Student: The target is an AraC-type arabinose-binding/dimerisation domain-containing protein from an unclassified Rhizobium: MQSGYVFLSPERQALMAKYEAAERIAVGYAMDYPDGFVSGMHSHPRAQLVYGITGVMRIETEDALFVLPPTKALLLPAGEQHSIAMEGKVAMRELFMDQDIAQAAANEARVMAVSPLLRELIVAICDEPVD

The starting antibody Fv, numbered sequentially along each chain, is: VH: QVQLKESGPDLVQPSQTLSLTCTVSGFSQINSVDHWVRQPPGKGLEWVGTLIGNTLAFYNSALKSRLSISRDTSKNQVFLKLSSLETEDTAMYYCTRIDFPFIIFLSTLYWGQGTSVTVSS VL: DIQMTQTTSSLSASLGDRVTFSCRASQDLGYFLNWYQQKPDGTVKLLIFYATKLQSGVPSRFSGSGSGTDYSLTIANLEQEDFATYFCQQYYTVSLTFGSGTKLEIK

Structure prediction before any mutation:
């Protein structure tokens, strides 16, 4: 399976590979995308929680389409194929975590509510150094 | 197993500063959320404050002007300081921690056993 | 702040009974609600998180239900160890708030 970030520059692809390979149980990554940005279909070796502080994300998996306003996030199991289209500017905040942890939460793609407390936690984790 | 233990003085005087330490033992996550919660005698539980990561603190508005929560990650300790003590600050004080893998659900998984603090002249 | 209301302060029940505890929030919590057990010595144990999820190590006779502003904890087949005080707690906001608790007493 190819890296899930072929739509990024080579330098950013290498950075994302470092995040995905980090030995920590979970790591956070922040990236801002312009209105109309579209990723290609891709996947990651680790489970991920996809969240945008602003904007709306349309996320397509093999089986479903999810529309995520800033009050919702999507939990994706490791290896789940997906693409993301941005409606408006999206301040994306992602968590990457071991599948064992994600499996305790869900075994398939699922939408989760993001409370004000969870939002602060996601942002705080994304602001910490990877190492 | 992760365990939390509160420590500090059990009797303090009004106007003094309460200093409590929560010591975390066992396997510890570096991405943590810690709460302090108290329970006055015969009353319900009251949130005191929260520390997310190393520096992001939130405090109960009624206590904010007297309250400081911090941590020492090298010793796996979380601290509570409450200044200008009043008799109404008499309570059982608990520390709590959200462990990562439950960070997505933000559930308070671990509770300390509590430490009793009496504020009396 | 979000107010959490447990209107029943105590319940009496016998071993083997089924009991249900109620908790009402002043606003929609989106399932961000926990249930705790507090023993007389003050120790607190998480039973249910995210309104319906059973914490590891907690017997399956405990269950949580509800959504929005109304939540319930149910204990089936009461055992001696279950006689304690039960609290709900919202964690939708950082300003955590707790219900006043319902004490379960042996009849």
């Amino acid at each position: 399976m190819q890296s899930g970030y072929v739509f990024l520059s080579p330098e950013r692809q290498a950075l994302m590979a470092k995040y995905e390979a980090a030995e920590r149980i979970a790591v956070g990554y922040a990236m801002d995308y312009p209105d109309g940005f579209v990723s290609g279909m891709h996947s990651h070796p680790r489970a991920q929680l996809v969240y945008g502080i602003t904007g709306v994300m349309r996320i397509e998996t093999e089986d479903a389409l999810f529309v995520l306003p800033p009050t919702k996030a999507l939990l994706l199991p490791a290896g789940e194929q997906h693409s993301i289209a941005m409606e408006g500017k999206v301040a994306m905040r992602e968590l990457f975590m071991d599948q064992d942890i994600a499996q305790a939460a869900a075994n398939e793609a699922r939408v989760m509510a993001v409370s004000p407390l969870l939002r602060e936690l996601i942002v705080a984790i994304c602001d910490e150094p990877v190492d | 197993q992760v365990q939390l233990k509160e420590s500090g003085p059990d009797l303090v005087q009004p106007s003094q500063t309460l200093s409590l330490t929560c010591t975390v033992s066992g396997f510890s996550q570096i991405n943590s959320v810690d709460h302090w919660v108290r329970q006055p005698p015969g009353k319900g539980l009251e949130w005191v404050g929260t520390l997310i990561g190393n520096t992001l603190a939130f405090y109960n508005s009624a206590l904010k002007s007297r309250l400081s929560i911090s941590r020492d990650t090298s010793k796996n300790q979380v601290f509570l300081k409450l200044s200008s003590l009043e008799t109404e600050d008499t309570a059982m004080y608990y520390c709590t921690r959200i462990d990562f893998p439950f960070i997505i659900f933000l559930s308070t998984l671990y509770w300390g056993q509590g430490t009793s603090v009496t504020v009396s002249s | 702040d979000i107010q959490m209301t447990q209107t029943t302060s105590s319940l009496s029940a016998s071993l083997g009974d089924r009991v249900t505890f109620s908790c009402r929030a002043s606003q929609d919590l989106g399932y961000f609600l926990n249930w705790y057990q507090q023993k007389p010595d003050g120790t607190v144990k998480l039973l249910i998180f995210y309104a319906t999820k059973l914490q590891s190590g907690v017997p399956s006779r405990f269950s949580g239900s509800g959504s929005g502003t109304d939540y319930s904890l149910t204990i089936a087949n009461l055992e001696q160890e279950d006689f304690a005080t039960y609290f709900c707690q919202q964690y939708y906001t950082v300003s955590l708030t707790f219900g006043s608790g319902t004490k379960l007493e042996i009849k």

Where do they meet?

Tutor: Mainly along the target's helical stretch from P116 to I125, with nearby strand and loop residues such as I25, A26, M112 and S115. Every structure and outcome here is a computed prediction, not a measurement. Each mutant is compared with the reference, the best design so far.

Student: Heavy-chain F102 has no stable target contact. How does F102→L stack up against the reference?

Tutor: Roughly level in predicted binding. Leucine finds no partner either, which probably explains it.

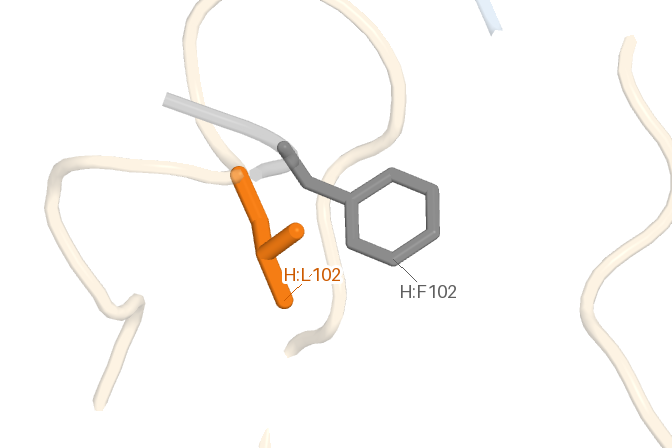
Heavy-chain F102→L, old side chain gray and new orange, with no target residue (blue in other close-ups) near enough to draw. The close-ups each come from a single predicted structure, whose polar contacts are dashed; a bond that most other predictions lack is treated as absent in the text.

Student: Heavy-chain I52 rests on target L121, light-chain F32 on target A113 and S115, and light-chain Y92 on target S115 and P116. What is I52→A/F32→N/Y92→V likely to do to binding?

Tutor: It is predicted to diminish it. No reliable pose emerges. Three smaller side chains may lose packing, but none can be singled out.

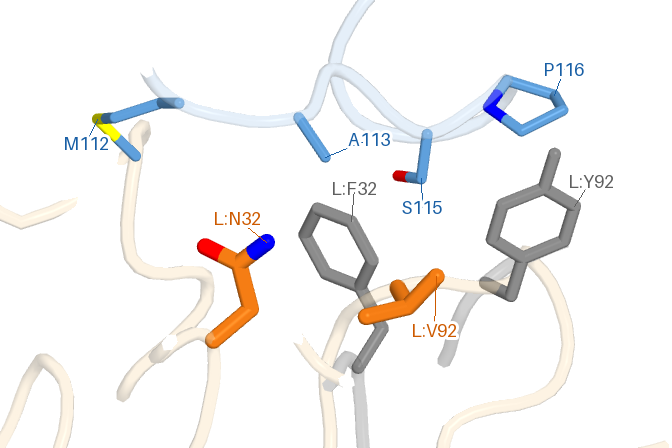
Light-chain Y92→V/F32→N beside target M112, A113, S115 and P116.

Student: Heavy-chain L106 grazes target L117 and L121. Would one anticipate weaker binding from L106→A?

Tutor: No, comparable binding is expected. Alanine makes no lasting contact, and heavy-chain F100 leaves target A26. Apparently the leucine contributes little here.

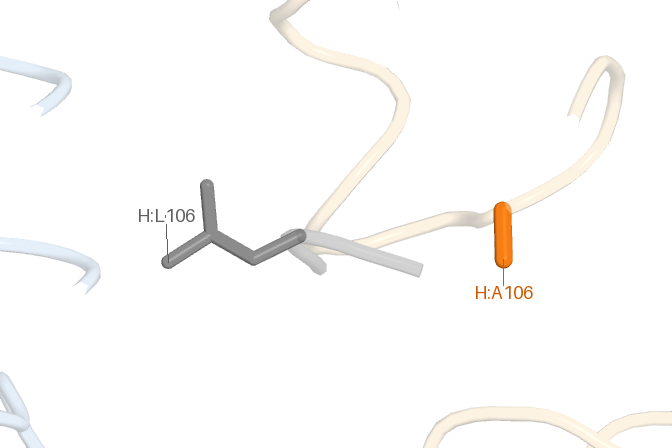
Heavy-chain L106→A, the old binder overlaid on the new pose, with no target residue near enough to draw.

Student: In the heavy chain, F100 lies against target A26 and I125, I103 has no regular partner, and L106 has those glancing contacts. How does F100→G/I103→D/L106→F compare?

Tutor: Far behind in the prediction, with no dependable pose. Removing a ring and adding charge near a hydrophobic surface could both hurt.

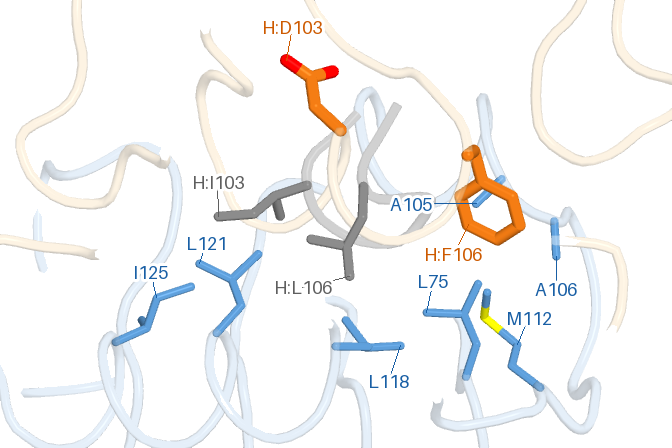
Heavy-chain L106→F/I103→D overlaid on the earlier pose, with target L75, M112, L118, L121 and I125.

Student: What about heavy-chain I52→Q/F100→P/I103→Y, which replaces side chains touching target L121, A26 and I125?

Tutor: It is expected to diminish binding greatly, again without a trustworthy pose. Both large losses remove heavy-chain F100, suggesting its ring matters, but both also alter I103 and a third position.

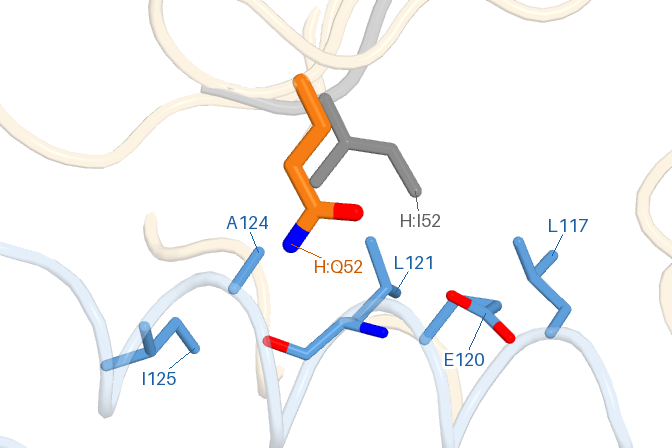
Heavy-chain I52→Q beside target L117, E120, L121, A124 and I125.

Student: Heavy-chain L106 skims the target helix, while light-chain F32 and Y92 share target S115. Should L106→M/F32→L/Y92→H bind less well?

Tutor: No, similar binding is predicted. Methionine has no settled contact and leucine only brushes target S115. Histidine, though, preserves tyrosine's packing on target S115 and P116 and its backbone hydrogen bond with L117. New contacts elsewhere, including heavy-chain F105 with target M97, may offset the losses.

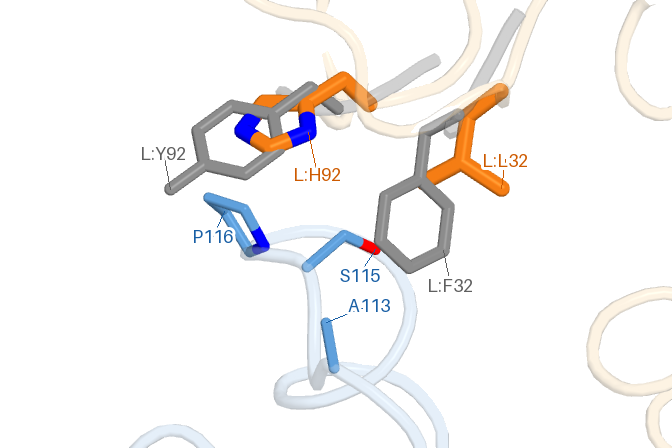
Light-chain Y92→H/F32→L beside target A113, S115 and P116.

Student: Heavy-chain F58 meets target E120, heavy-chain F105 meets target A105 and M112, and light-chain K53 sits near the like-charged target R110. Where does F58→H/F105→L/K53→N stand?

Tutor: About level, as modelled. Histidine hydrogen-bonds to target E120 and asparagine removes the like-charge pairing, but leucine only grazes target L75 and R110. Gains and losses may cancel.

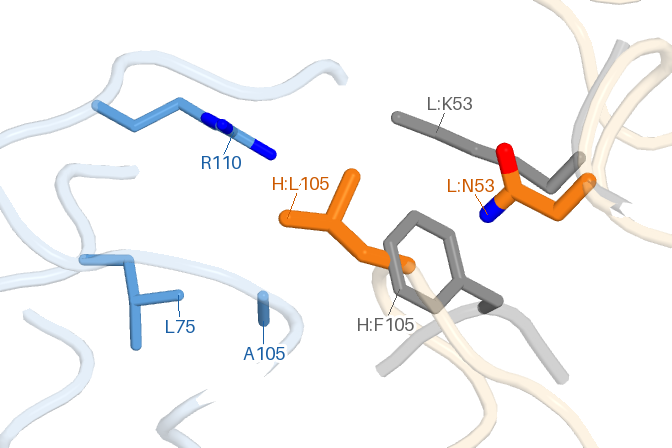
Heavy-chain F105→L and light-chain K53→N, the old binder overlaid on the new pose, with target L75, A105 and R110.

Student: Heavy-chain I30 touches target R24, light-chain F32 touches target A113 and S115, and light-chain T93 brushes target L117. What is I30→P/F32→Y/T93→D likely to do?

Tutor: Enhance predicted binding, so this mutant becomes the reference. Tyrosine stays against target S115 and hydrogen-bonds to the backbone of A113. Proline just reaches target E128, and aspartate target P116 and L117. A hydroxyl meeting an available backbone group is a plausible reason, though the changes aren't separated.

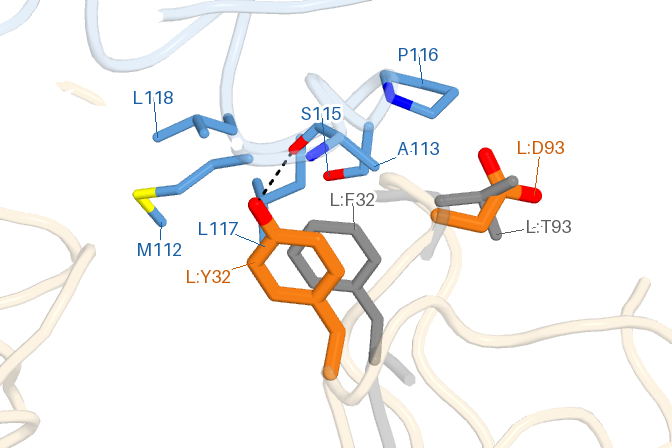
Light-chain F32→Y/T93→D beside target A113, S115, P116 and L117.

Student: Light-chain Y92 now covers target S115 and P116, with backbone hydrogen bonds to S115 and L117. Would one anticipate weaker binding from Y92→A?

Tutor: Yes, weaker binding is predicted. Only the bond to target S115 survives. A ring against proline probably helps hold this loop in place, consistent with histidine being tolerated earlier.

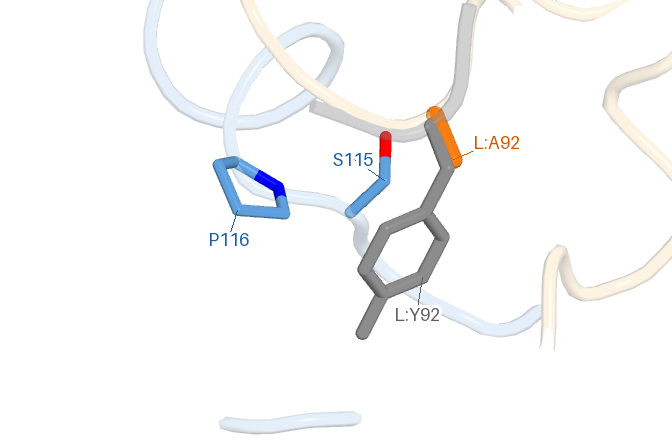
Light-chain Y92→A beside target S115 and P116.

Student: Heavy-chain P101 sits against target A26. How does P101→Y stack up?

Tutor: Roughly level in the prediction. Tyrosine reaches target I25 as well as A26, but the extra contact seems to add little.

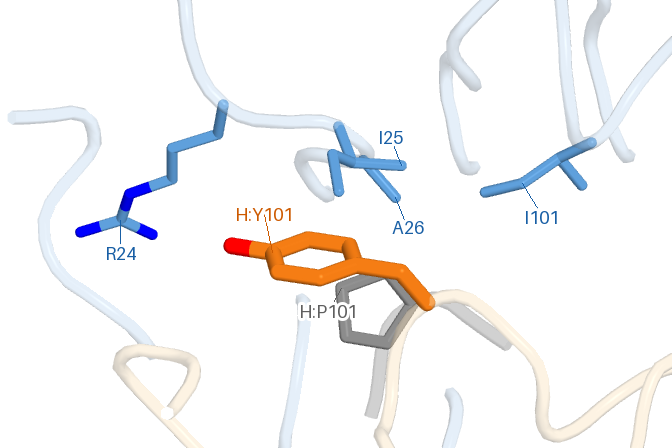
Heavy-chain P101→Y beside target R24, I25, A26 and I101.

Student: Light-chain V94 nestles against target P116 and L117. What might V94→I do to binding?

Tutor: Likely nothing, by the prediction. Isoleucine touches the same pair, so either branched side chain appears sufficient.

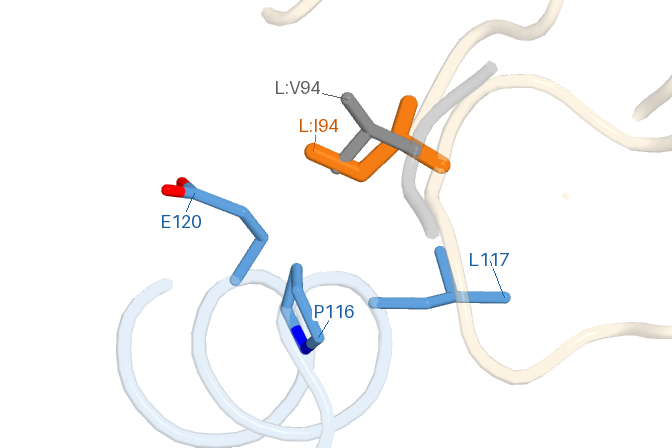
Light-chain V94→I beside target P116, L117 and E120.

Student: Heavy-chain F105 now leans on target L75 and A105. Should F105→I bind less well?

Tutor: No, comparable binding is expected. Isoleucine only skims target L75, A104 and M112, suggesting that close aromatic packing is dispensable here.

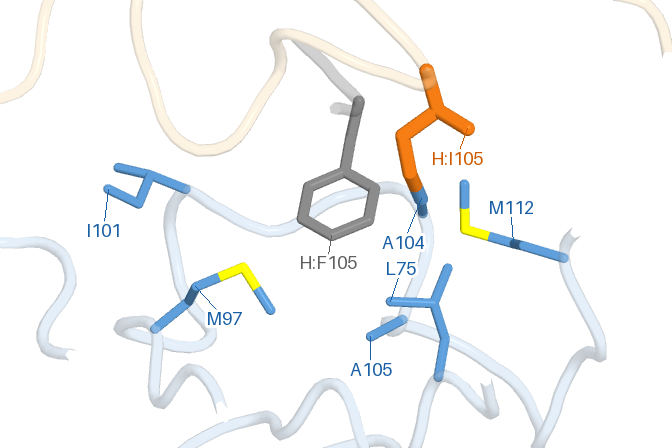
Heavy-chain F105→I beside target L75, A104, A105 and M112.

Student: Heavy-chain I103 contacts target L121, heavy-chain I104 contacts target L49 and L118, and light-chain D93 grazes target P116 and L117. How does I103→G/I104→T/D93→S compare?

Tutor: It is predicted to fall behind. Glycine loses contact, threonine merely brushes target M112, and serine brushes target L117. Heavy-chain I52 gains target E120. Stripping hydrophobic bulk from beside the target's leucines is the likely cost, though no change is isolated.

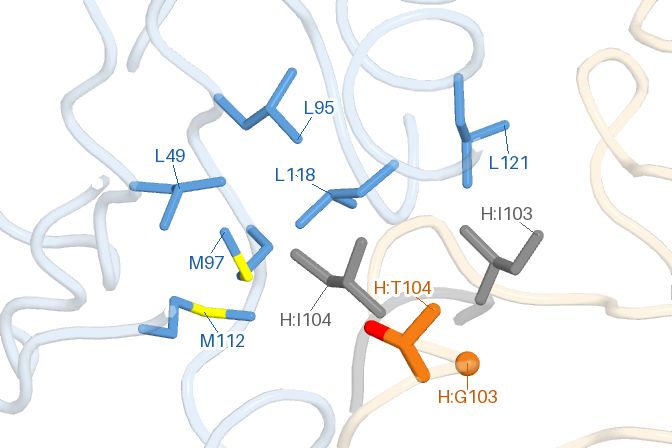
Heavy-chain I104→T/I103→G beside target L49, M112, L118 and L121.

Student: Heavy-chain L56 grazes target E120, heavy-chain L106 currently lacks a stable partner, and light-chain K53 remains near target R110. What is L56→H/L106→F/K53→F likely to do?

Tutor: Little or nothing to computed binding. Histidine meets target A124, heavy-chain F106 meets target L117 and L121, and light-chain F53 meets target A104. Heavy-chain F100 trades target L121 for I25. The contacts don't explain why the added packing brings no gain.

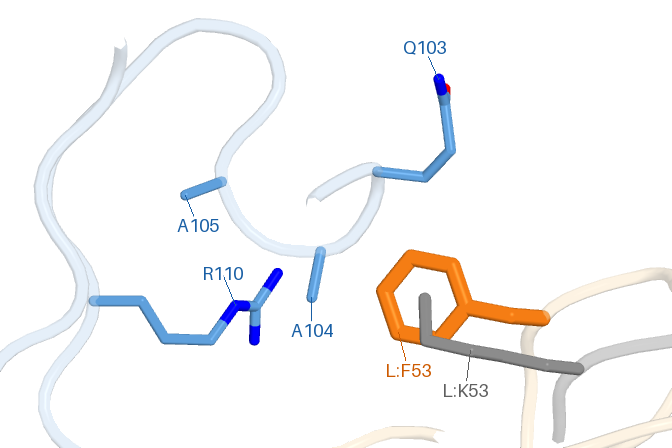
Light-chain K53→F beside target Q103, A104, A105 and R110.

Student: Back to heavy-chain I104, against target L49 and L118. Would one anticipate weaker binding from I104→F?

Tutor: No, it is modelled as comparable. The ring lies on target M112 instead, while heavy-chain F100 gains target I25 and loses L121 and I125. This region seems to accept different hydrophobic shapes.

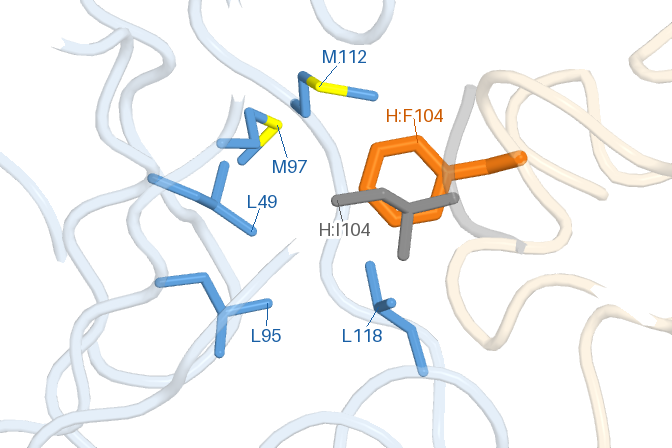
Heavy-chain I104→F beside target L49, L95, M97, M112 and L118.

Student: Heavy-chain N31 touches and hydrogen-bonds to target E128. How does N31→F stack up?

Tutor: Ahead in predicted binding, and it becomes the reference. The hydrogen bond goes, but the ring spans target L121, A124, I125 and E128. Heavy-chain I104 gains target L75 and M97, while heavy-chain F100 leaves target L121. Covering the helix's hydrophobic face probably outweighs a polar bond that competes with water.

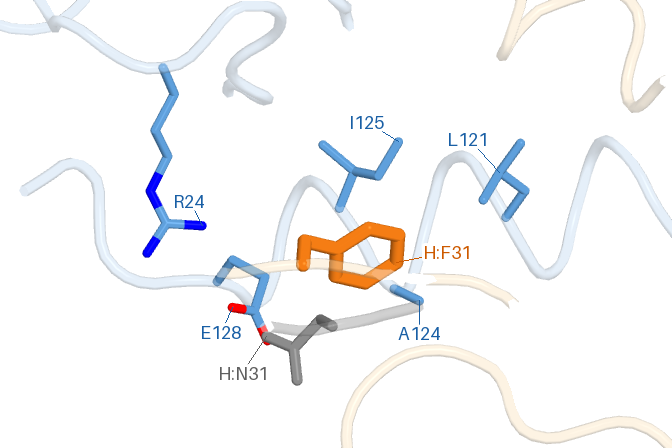
Heavy-chain N31→F beside target R24, L121, A124, I125 and E128.

Student: Light-chain D93 only grazes target P116 and L117. What is D93→L likely to do?

Tutor: Diminish binding, the prediction says. Leucine does settle against target P116, so contacts don't explain the loss. Perhaps a polar side chain suits this position better.

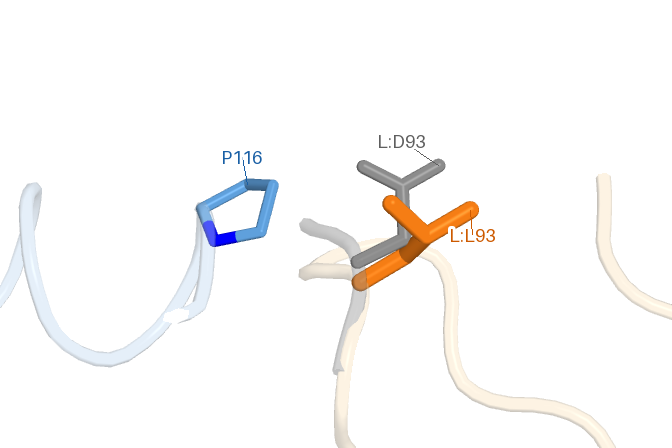
Light-chain D93→L beside target P116.

Student: Which design is best overall?

Tutor: The one carrying heavy-chain I30→P/N31→F and light-chain F32→Y/T93→D. Its predicted binding is far better than the starting design's, with moderate confidence in the modelled interface. Its sequence is: VH: QVQLKESGPDLVQPSQTLSLTCTVSGFSQPFSVDHWVRQPPGKGLEWVGTLIGNTLAFYNSALKSRLSISRDTSKNQVFLKLSSLETEDTAMYYCTRIDFPFIIFLSTLYWGQGTSVTVSS VL: DIQMTQTTSSLSASLGDRVTFSCRASQDLGYYLNWYQQKPDGTVKLLIFYATKLQSGVPSRFSGSGSGTDYSLTIANLEQEDFATYFCQQYYDVSLTFGSGTKLEIK

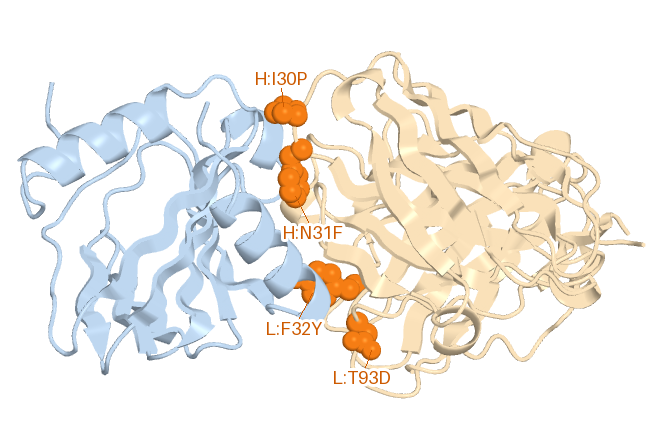
The final complex, target pale blue and binder pale orange, with side chains that differ from the start as orange spheres.

Student: So what does this target want from a binder?

Tutor: The predictions favor hydrophobic cover for its helix, most clearly phenylalanine at heavy-chain 31 over target L121, A124 and I125. They also favor a ring at light-chain 92 against target S115 and P116, and aspartate over leucine at light-chain 93.

With less certainty, because the evidence comes from combined changes, they favor light-chain Y32 bonding to the backbone of target A113, heavy-chain F100 beside target I25 and A26, and bulky nonpolar residues at heavy-chain 103 and 104, facing target L121, L75 and M97.

Heavy-chain 101, 102, 105 and 106 and light-chain 94 tolerate the single changes tried. The predictions argue against shrinking the anchoring rings, making heavy-chain 103 and 104 small or polar, and assuming that every added hydrophobic contact helps.